# Mutating a nanobody against a NifU domain protein

The target was the bacterial NIF system FeS cluster assembly NifU C-terminal domain-containing protein.

Target sequence: MELNQKVKKIIDGVRPAVQADGGDVELVDVNAQTGVVTVRLHGACVGCALADITVHAGLEQRLRKSIPEITAVKVTA

Starting nanobody, numbered sequentially along the chain: EVQLVESGGGLVQPGGSLRLSCAASGRTSIIEAIGWFRQAPGKGRELVASIDIDSGITYYPDSVEGRFTISRDNAKRMVYLQMNSLRAEDTAVYYCAARDKELGSFLYQYWGQGTQVTVSS

The two are predicted to dock like this:
Amino acid sequence: MELNQKVKKIIDGVRPAVQADGGDVELVDVNAQTGVVTVRLHGACVGCALADITVHAGLEQRLRKSIPEITAVKVTA
Amino acid sequence: EVQLVESGGGLVQPGGSLRLSCAASGRTSIIEAIGWFRQAPGKGRELVASIDIDSGITYYPDSVEGRFTISRDNAKRMVYLQMNSLRAEDTAVYYCAARDKELGSFLYQYWGQGTQVTVSS
């Protein structure tokens, strides 16, 4: 399975929990050379202090645990 | 059904160090991650470190990167926060919190009562 598809599968799996919290997360890009995943946040999570928890302490940790090639997650506008 | 107790807070001079401890008890097998949060007067709670219990993968925000280190001792059911190069801005109540692997949320569901850290001359 390509790296982009692995990442998309994990992100799709977490979207229900993010949506229950009033937001959503969109996969924008997977850079296979750097391992950096770029996402966009929607709804209640945009610009809030909890974005850091959701993206870095949640999604990034799960991605890195599951996919060794992943190094970081960043958020784009 | 997870209980968390923080310890190790106190008064320390700028530039000093302090080590916080978080003791977990109860159904600790459900814990996916433990995080340290802090709350200064008049401000919201801020995540300062997180660790995935099984993998050891950590996260730190830029404000503490290079100064704070989270670690775990799974046999003792302990998580630690080593805080170095402390600044006045680090003064806050520090909370240990746990994220439940079975609830699907990225938010932290179990919280300790907090320990005061004061950085002052």

All structures and outcomes here were computed, and no affinity was measured.

## Variant 1: Ala33Phe + Leu107Arg

In the starting binder, Ala33 in CDR1 only grazed target Gln61, while Leu107 in CDR3 lay loosely against target Asp21, Leu50 and Ile53. With both mutations, the prediction was that the binder may well bind more avidly.

Phe33 packed against target Gly58 and Gln61, and Arg107 formed a salt bridge with target Asp21. Elsewhere, binder Phe37 moved from target Ile53 to Leu50 and Thr54, and binder Asp54 lost its salt bridge to target Lys65. Filling space with a ring and pairing opposite charges could each have helped. This variant became the reference, the design on which further mutations were made.

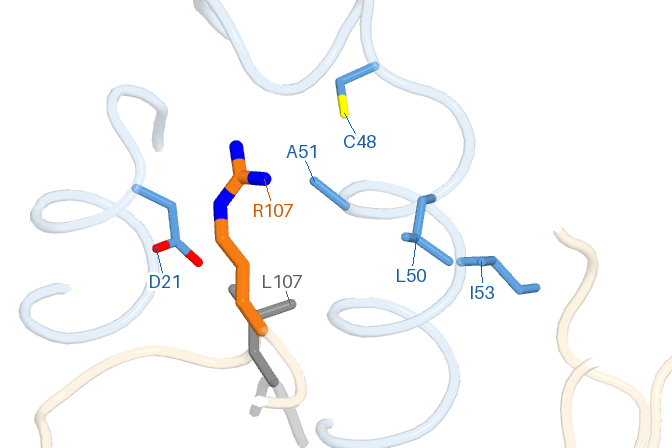
Leu107Arg near target Asp21, Leu50 and Ile53, with the old side chain gray, the new one orange and target residues blue. Dashes in these pictures mark polar contacts in a single prediction; the text follows the consensus of the predictions, so the two can differ.

## Variant 2: Asp52Tyr + Tyr108Gln

Asp52 in CDR2 had formed a salt bridge with target Lys65, and Tyr108 in CDR3 had rested on target Thr54. My read of the prediction was a probable large loss in affinity.

No reliable binding arrangement emerged, so the reference stood. Losing either the charge pair or the aromatic packing could have been responsible.

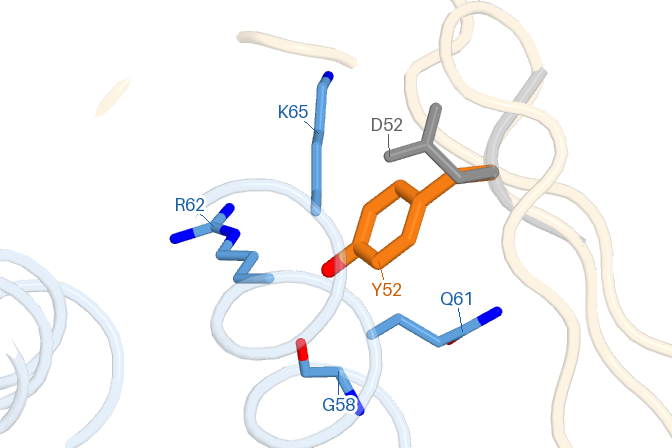
Asp52Tyr laid onto the earlier pose, near target Gln61, Arg62 and Lys65.

## Variant 3: Ser55Asn + Ile57Val

In CDR2, Ser55 had touched target Lys65. Ile57 had lain against target Gln61, Arg64 and Lys65, with a backbone hydrogen bond to that glutamine. With these mutations in place, predicted binding was far weaker than for the reference.

The new contacts were uncertain. Valine is one carbon smaller than isoleucine and may have covered those long target side chains less well, though asparagine could also have interfered.

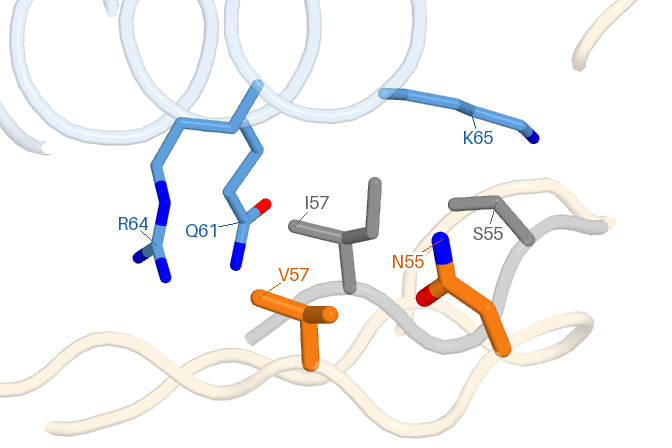
Ile57Val and Ser55Asn beside target Gln61, Arg64 and Lys65.

## Variant 4: Ser105Asn + Phe106Arg

In CDR3, Ser105 had hydrogen-bonded to target Asp21, and Phe106 had nestled among target Val14, Val18, Val55, Gly58 and Arg62. These changes within the binding region were predicted to disfavor binding strongly.

The binder could not be placed reliably. A valine-rich pocket bordered by an arginine was probably a poor home for another positive charge, although the two mutations were not separated.

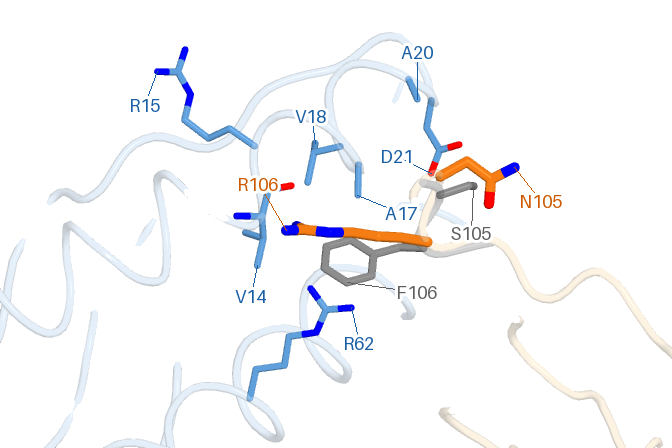
Phe106Arg and Ser105Asn laid onto the earlier pose, near target Val14, Val18, Asp21 and Arg62.

## Variant 5: Asp52Gln + Ser105His

Binder Asp52 had paired with target Lys65, and binder Ser105 with target Asp21. Relative to the reference, this variant was expected to bind far worse.

Its position on the target was unresolved. Like tyrosine earlier, glutamine removed the negative charge at position 52, suggesting that the salt bridge mattered, but both variants carried a second mutation.

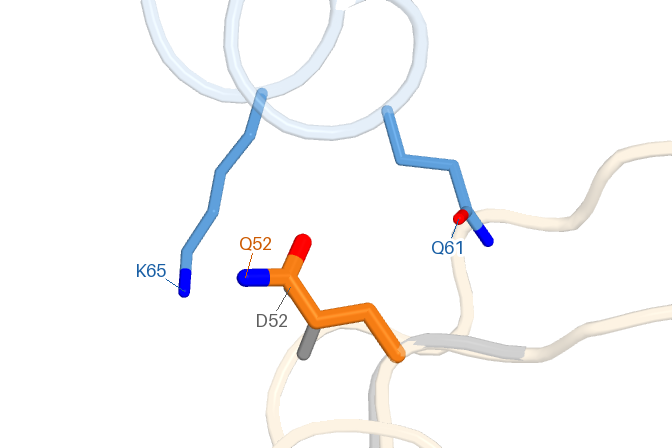
Asp52Gln laid onto the earlier pose, beside target Gln61 and Lys65.

## Variant 6: Ser55Thr + Arg99Ile

Ser55 had contacted target Lys65, while Arg99 in CDR3 had held its positive charge close to target Arg62. With these mutations, predicted binding improved greatly.

Thr55 kept the lysine contact, and Ile99 only brushed target Arg62. Binder Phe106 gained packing against target Thr54 and Leu59, plus a backbone hydrogen bond to that threonine. An uncharged residue at position 99 plausibly relieved repulsion and let CDR3 settle, though Thr55 may have contributed. This variant became the reference.

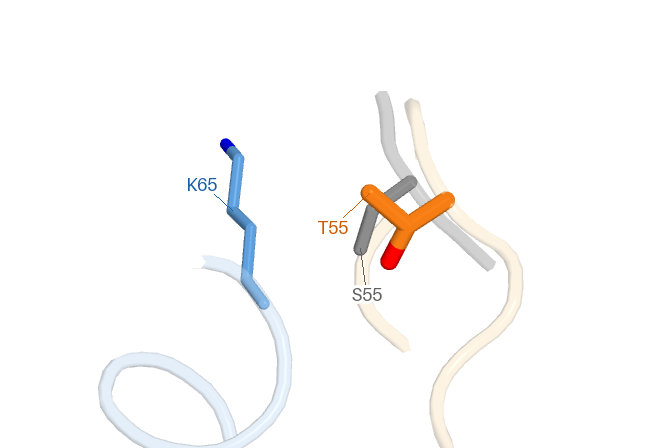
Ser55Thr beside target Lys65.

## Variant 7: Ser105Glu + Tyr108Arg

In the new reference, Ser105 made a backbone hydrogen bond to target Arg62, and Tyr108 still leaned on target Thr54. The computation suggested that this variant may well bind much less avidly.

No dependable complex was obtained. Two long, charged side chains may have unsettled CDR3 around binder Phe106.

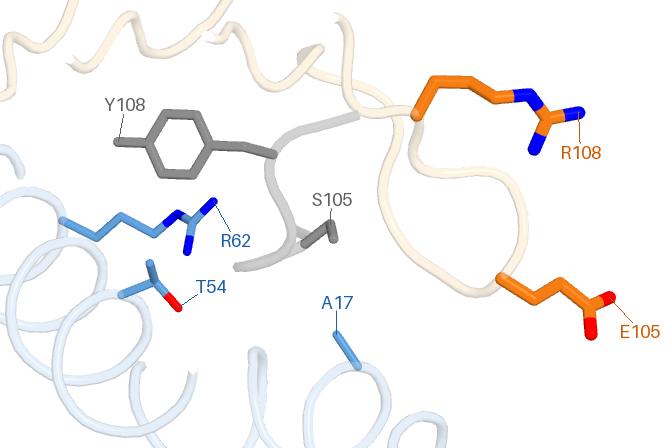
Ser105Glu and Tyr108Arg laid onto the earlier pose, near target Ala17, Thr54 and Arg62.

## Variant 8: Tyr59Arg + Ser105Gln

Tyr59 in CDR2 had stretched across target Ile53, Ala57, Glu60 and Gln61, and Ser105 had bonded to target Arg62. I read the computed result as a probable steep drop in affinity.

Arginine might have paired with target Glu60, but the model was too uncertain to show this. Losing a flat ring from the helical surface was one possible cost.

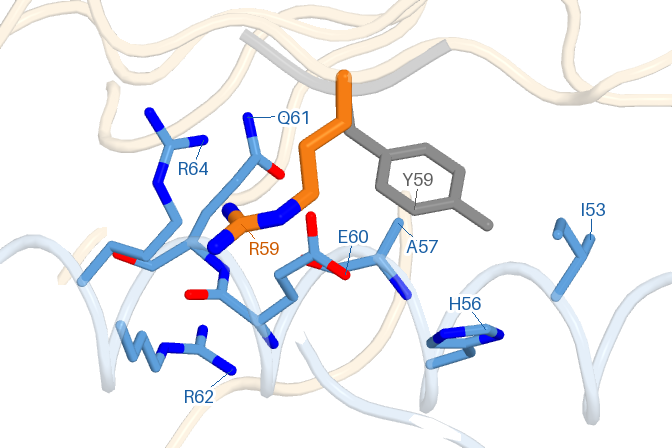
Tyr59Arg laid onto the earlier pose, near target Ile53, Ala57, Glu60 and Gln61.

## Variant 9: Ser50Gly + Phe106Leu

Ser50 in CDR2 had hydrogen-bonded to target Gln61 through both backbone and side chain. Phe106 had filled the pocket lined by target Val14, Val18, Thr54, Val55, Gly58 and Leu59. With the pair in place, modelled binding was much weaker than for the reference.

No trustworthy contacts emerged. Glycine removed a hydroxyl, and leucine, although hydrophobic, may have been too small for the pocket.

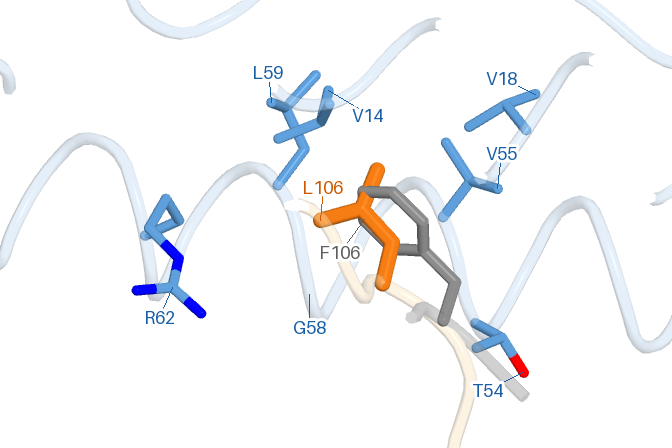
Phe106Leu among target Val14, Val18, Val55 and Leu59.

## Variant 10: Ser50Asn + Ile99Leu

Ser50 had hydrogen-bonded to target Gln61, and Ile99 had scarcely reached target Arg62. These mutations in the binding region were predicted to disfavor binding.

Asn50 still bonded to target Gln61 but lost the backbone bond, while Leu99 remained peripheral. Backbone bonds from binder Thr58 to target Arg64 and from binder Phe106 to target Thr54 also disappeared. The changed side chains may have nudged both loops out of register.

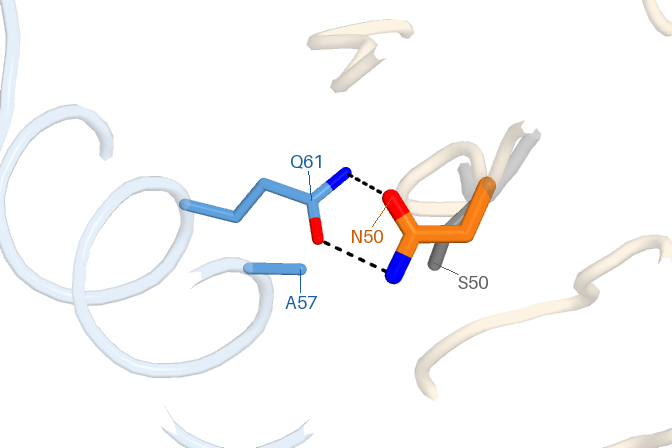
Ser50Asn beside target Ala57 and Gln61.

## Variant 11: Phe33Ser + Arg107Leu

Phe33 had covered target Gly58, Gln61 and Arg62, and Arg107 had paired with target Asp21. Relative to the reference, the variant was predicted to bind far worse.

Its placement was unreliable. It lacked both the ring and the charge introduced in variant 1, which again suggested that at least one mattered.

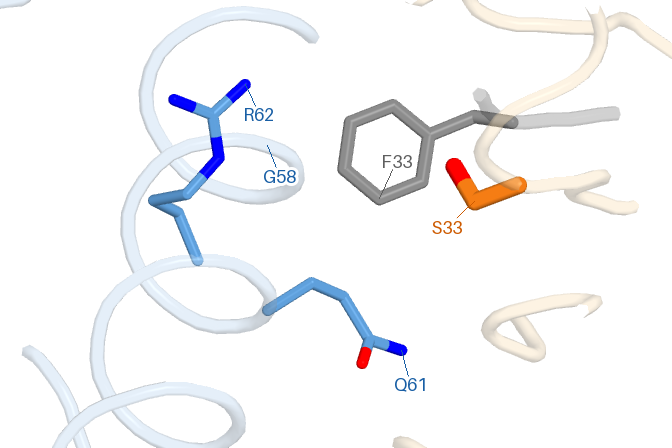
Phe33Ser near target Gly58, Gln61 and Arg62.

## Variant 12: Tyr59Thr + Tyr108Gln

Tyr59 had lain along the target surface from Ile53 to Gln61, and Tyr108 against target Thr54. With both replaced, computed binding weakened sharply.

The binder found no convincing orientation. Smaller polar side chains probably could not reproduce the packing of one or both rings.

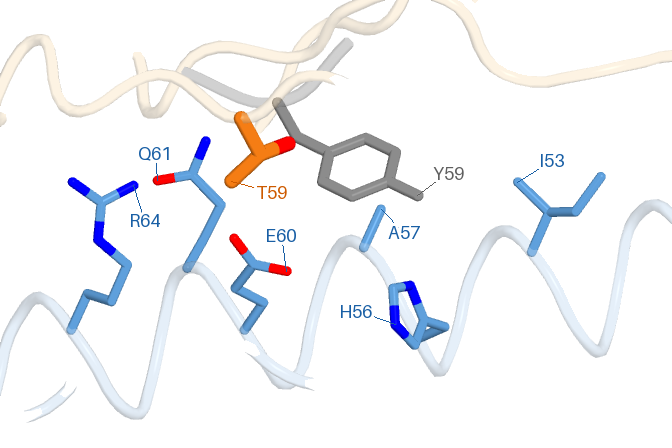
Tyr59Thr near target Ile53, Ala57, Glu60 and Gln61.

## Variant 13: Tyr59Trp + Ser105Arg

Tyr59 had covered target Ala57 and its neighbors, while Ser105 had bonded to target Arg62. The prediction was that this binder may well bind far less avidly.

The geometry remained uncertain. Tryptophan may have been too bulky, or Arg105 may have been repelled by target Arg62.

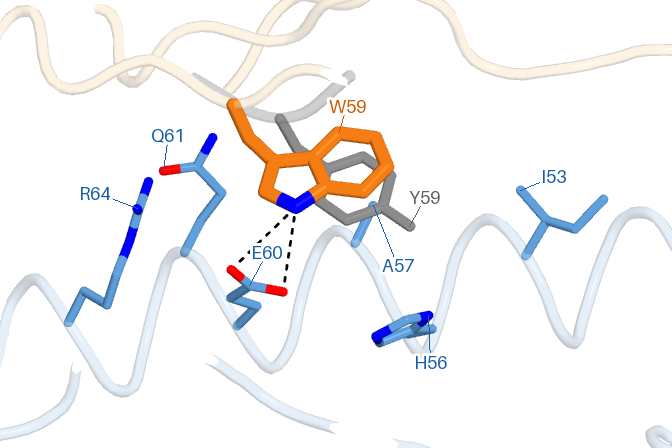
Tyr59Trp near target Ile53, His56, Ala57 and Glu60.

## Variant 14: Ile57Tyr + Tyr59Glu

Together, Ile57 and Tyr59 had packed along the target between Ile53 and Lys65, both touching its Gln61. My read of the model was a probable major loss in affinity.

New contacts could not be assigned. Tyr57 may have crowded the helix, while Glu59 risked repulsion from target Glu60.

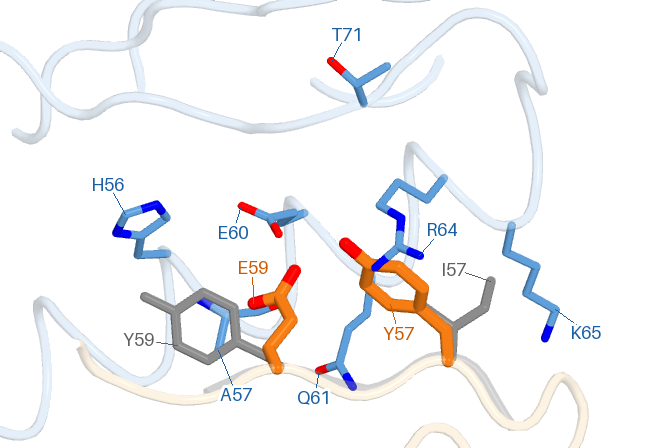
Tyr59Glu and Ile57Tyr laid onto the earlier pose, near target Glu60, Gln61, Arg64 and Lys65.

## Variant 15: Ile57Thr + Tyr59Phe

Ile57 had contacted target Gln61, Arg64 and Lys65, and Tyr59 the adjoining patch around target Ala57. With these mutations in place, expected binding was far weaker than for the reference.

The binder shifted. Thr57 made no consistent contact, Phe59 lay against target Arg64, and binder Phe33 left target Gly58. New contacts, such as binder Phe106 with target Ala17, apparently did not compensate. Either isoleucine's hydrophobic bulk or tyrosine's hydroxyl may have helped hold the earlier orientation.

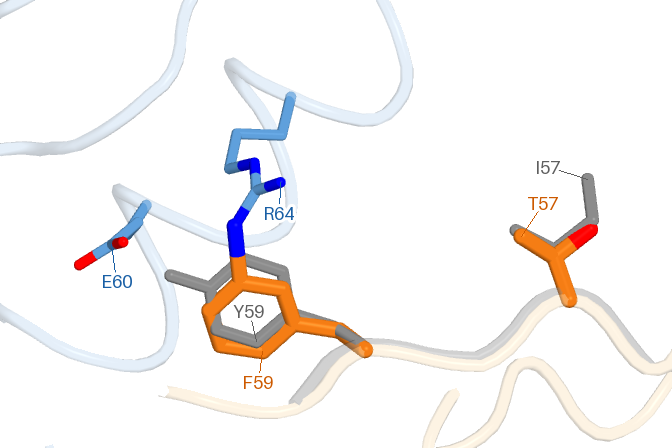
Tyr59Phe and Ile57Thr near target Glu60 and Arg64, with the old binder laid onto the new pose.

## Variant 16: Phe33Leu + Tyr59Ser

Phe33 had rested on target Gly58 and Tyr59 on target Ala57, with both touching target Gln61. Replacing them within the binding region strongly disfavored predicted binding.

No clear binding mode appeared. Glycine and alanine leave shallow spots on a helix, which rings probably filled better than these smaller side chains.

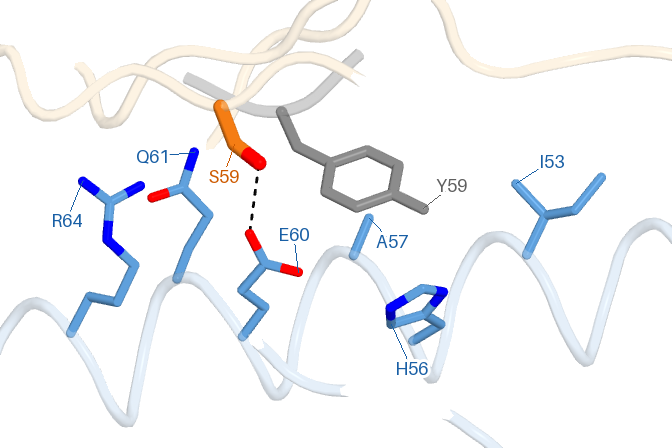
Tyr59Ser near target Ile53, Ala57, Glu60 and Gln61.

## Variant 17: Ser50Met + Tyr59Leu

Ser50 had hydrogen-bonded to target Gln61, which Tyr59 had also touched. Relative to the reference, this pair was computed to bind much worse.

The complex was poorly defined. Methionine added bulk without a hydroxyl, and leucine lacked a flat face, so either could have spoiled the fit.

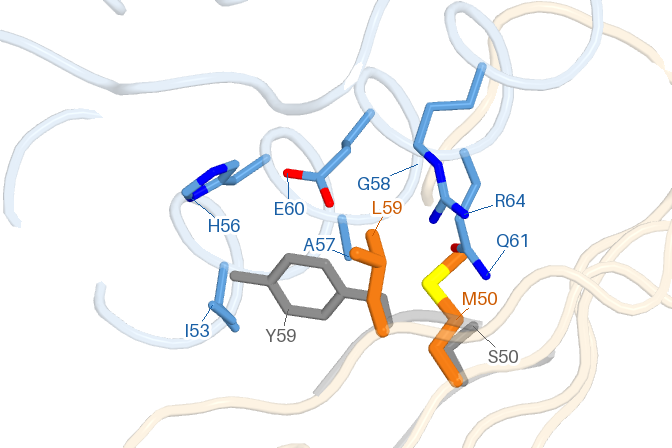
Tyr59Leu and Ser50Met laid onto the earlier pose, near target Ala57, Glu60 and Gln61.

## Variant 18: Phe33Ser + Tyr59Asn

Phe33 had packed against target Gly58, Gln61 and Arg62, and Tyr59 against target Ile53, Ala57, Glu60 and Gln61. With these mutations, predicted binding weakened greatly.

Ser33 only skimmed target Gln61, while Asn59 hydrogen-bonded to target Glu60 and Arg64. The binder's framework residues Phe37 and Leu47 changed partners. The new hydrogen bonds apparently could not repay the lost aromatic packing.

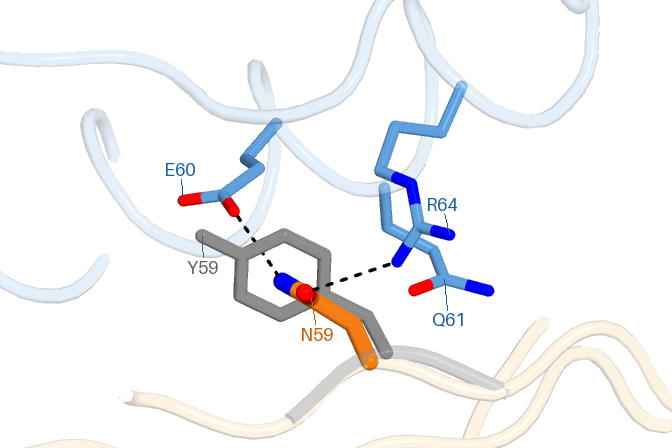
Tyr59Asn near target Glu60, Gln61 and Arg64, with the old binder laid onto the new pose.

## Variant 19: Ile51Asn + Ile99Asp

Ile51 in CDR2 had only grazed target Gln61, as Ile99 had target Arg62. The model indicated that this binder may well bind much less avidly.

Asn51 stayed marginal, and Asp99 found no stable partner despite the nearby arginine. Binder Asp52 lost its salt bridge to target Lys65, and binder Tyr59 left target Ile53. The mutated residues' own contacts did not explain so large an effect; the isoleucines may have supported the binder's loops.

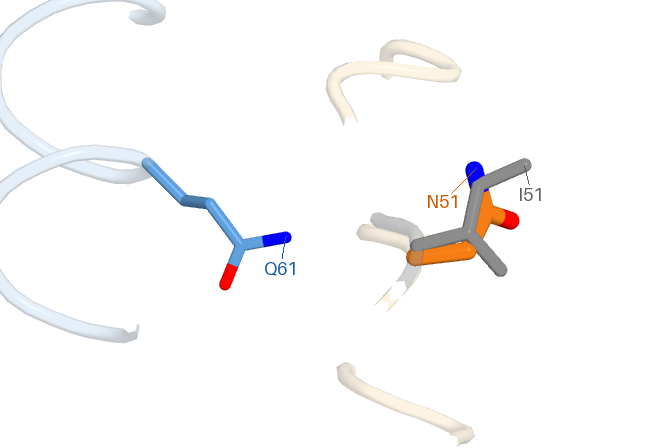
Ile51Asn beside target Gln61.

## The final design

Variant 6 was the best overall, carrying Ala33Phe + Ser55Thr + Arg99Ile + Leu107Arg. It was predicted to bind far better than the starting nanobody, with moderate confidence in the modelled interface.

Final sequence: EVQLVESGGGLVQPGGSLRLSCAASGRTSIIEFIGWFRQAPGKGRELVASIDIDTGITYYPDSVEGRFTISRDNAKRMVYLQMNSLRAEDTAVYYCAAIDKELGSFRYQYWGQGTQVTVSS

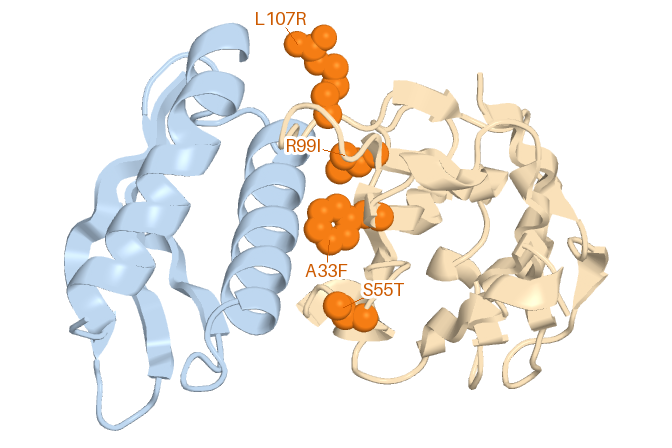
The final complex, with the target pale blue, the binder pale orange and side chains that differ from the start as orange spheres.

## What the target wanted from a binder

Because mutations came in pairs, single-position preferences remained inferences. The predictions favored aromatic packing on the target's helices: binder Phe106 in the pocket around target Val14, Val18, Val55 and Leu59, Phe33 over target Gly58, and Tyr59 over target Ala57. Binder Ile57, Phe37, Leu47 and Tyr108 extended this surface.

Around it, they favored matched polar partners: acidic Asp52 for target Lys65, acidic Glu32 (never varied) for target Arg62, basic Arg107 for target Asp21, and the small hydroxyl of Ser50 for target Gln61. The preferred binder also had threonine at 55, uncharged isoleucine at 99 and a small serine at 105.

The predictions argued against charge at binder positions 99 and 106, larger residues at 50 and 105, and trading rings for small polar groups. Every variant that replaced binder Ile57 or Tyr59, even conservatively, was predicted to bind far worse.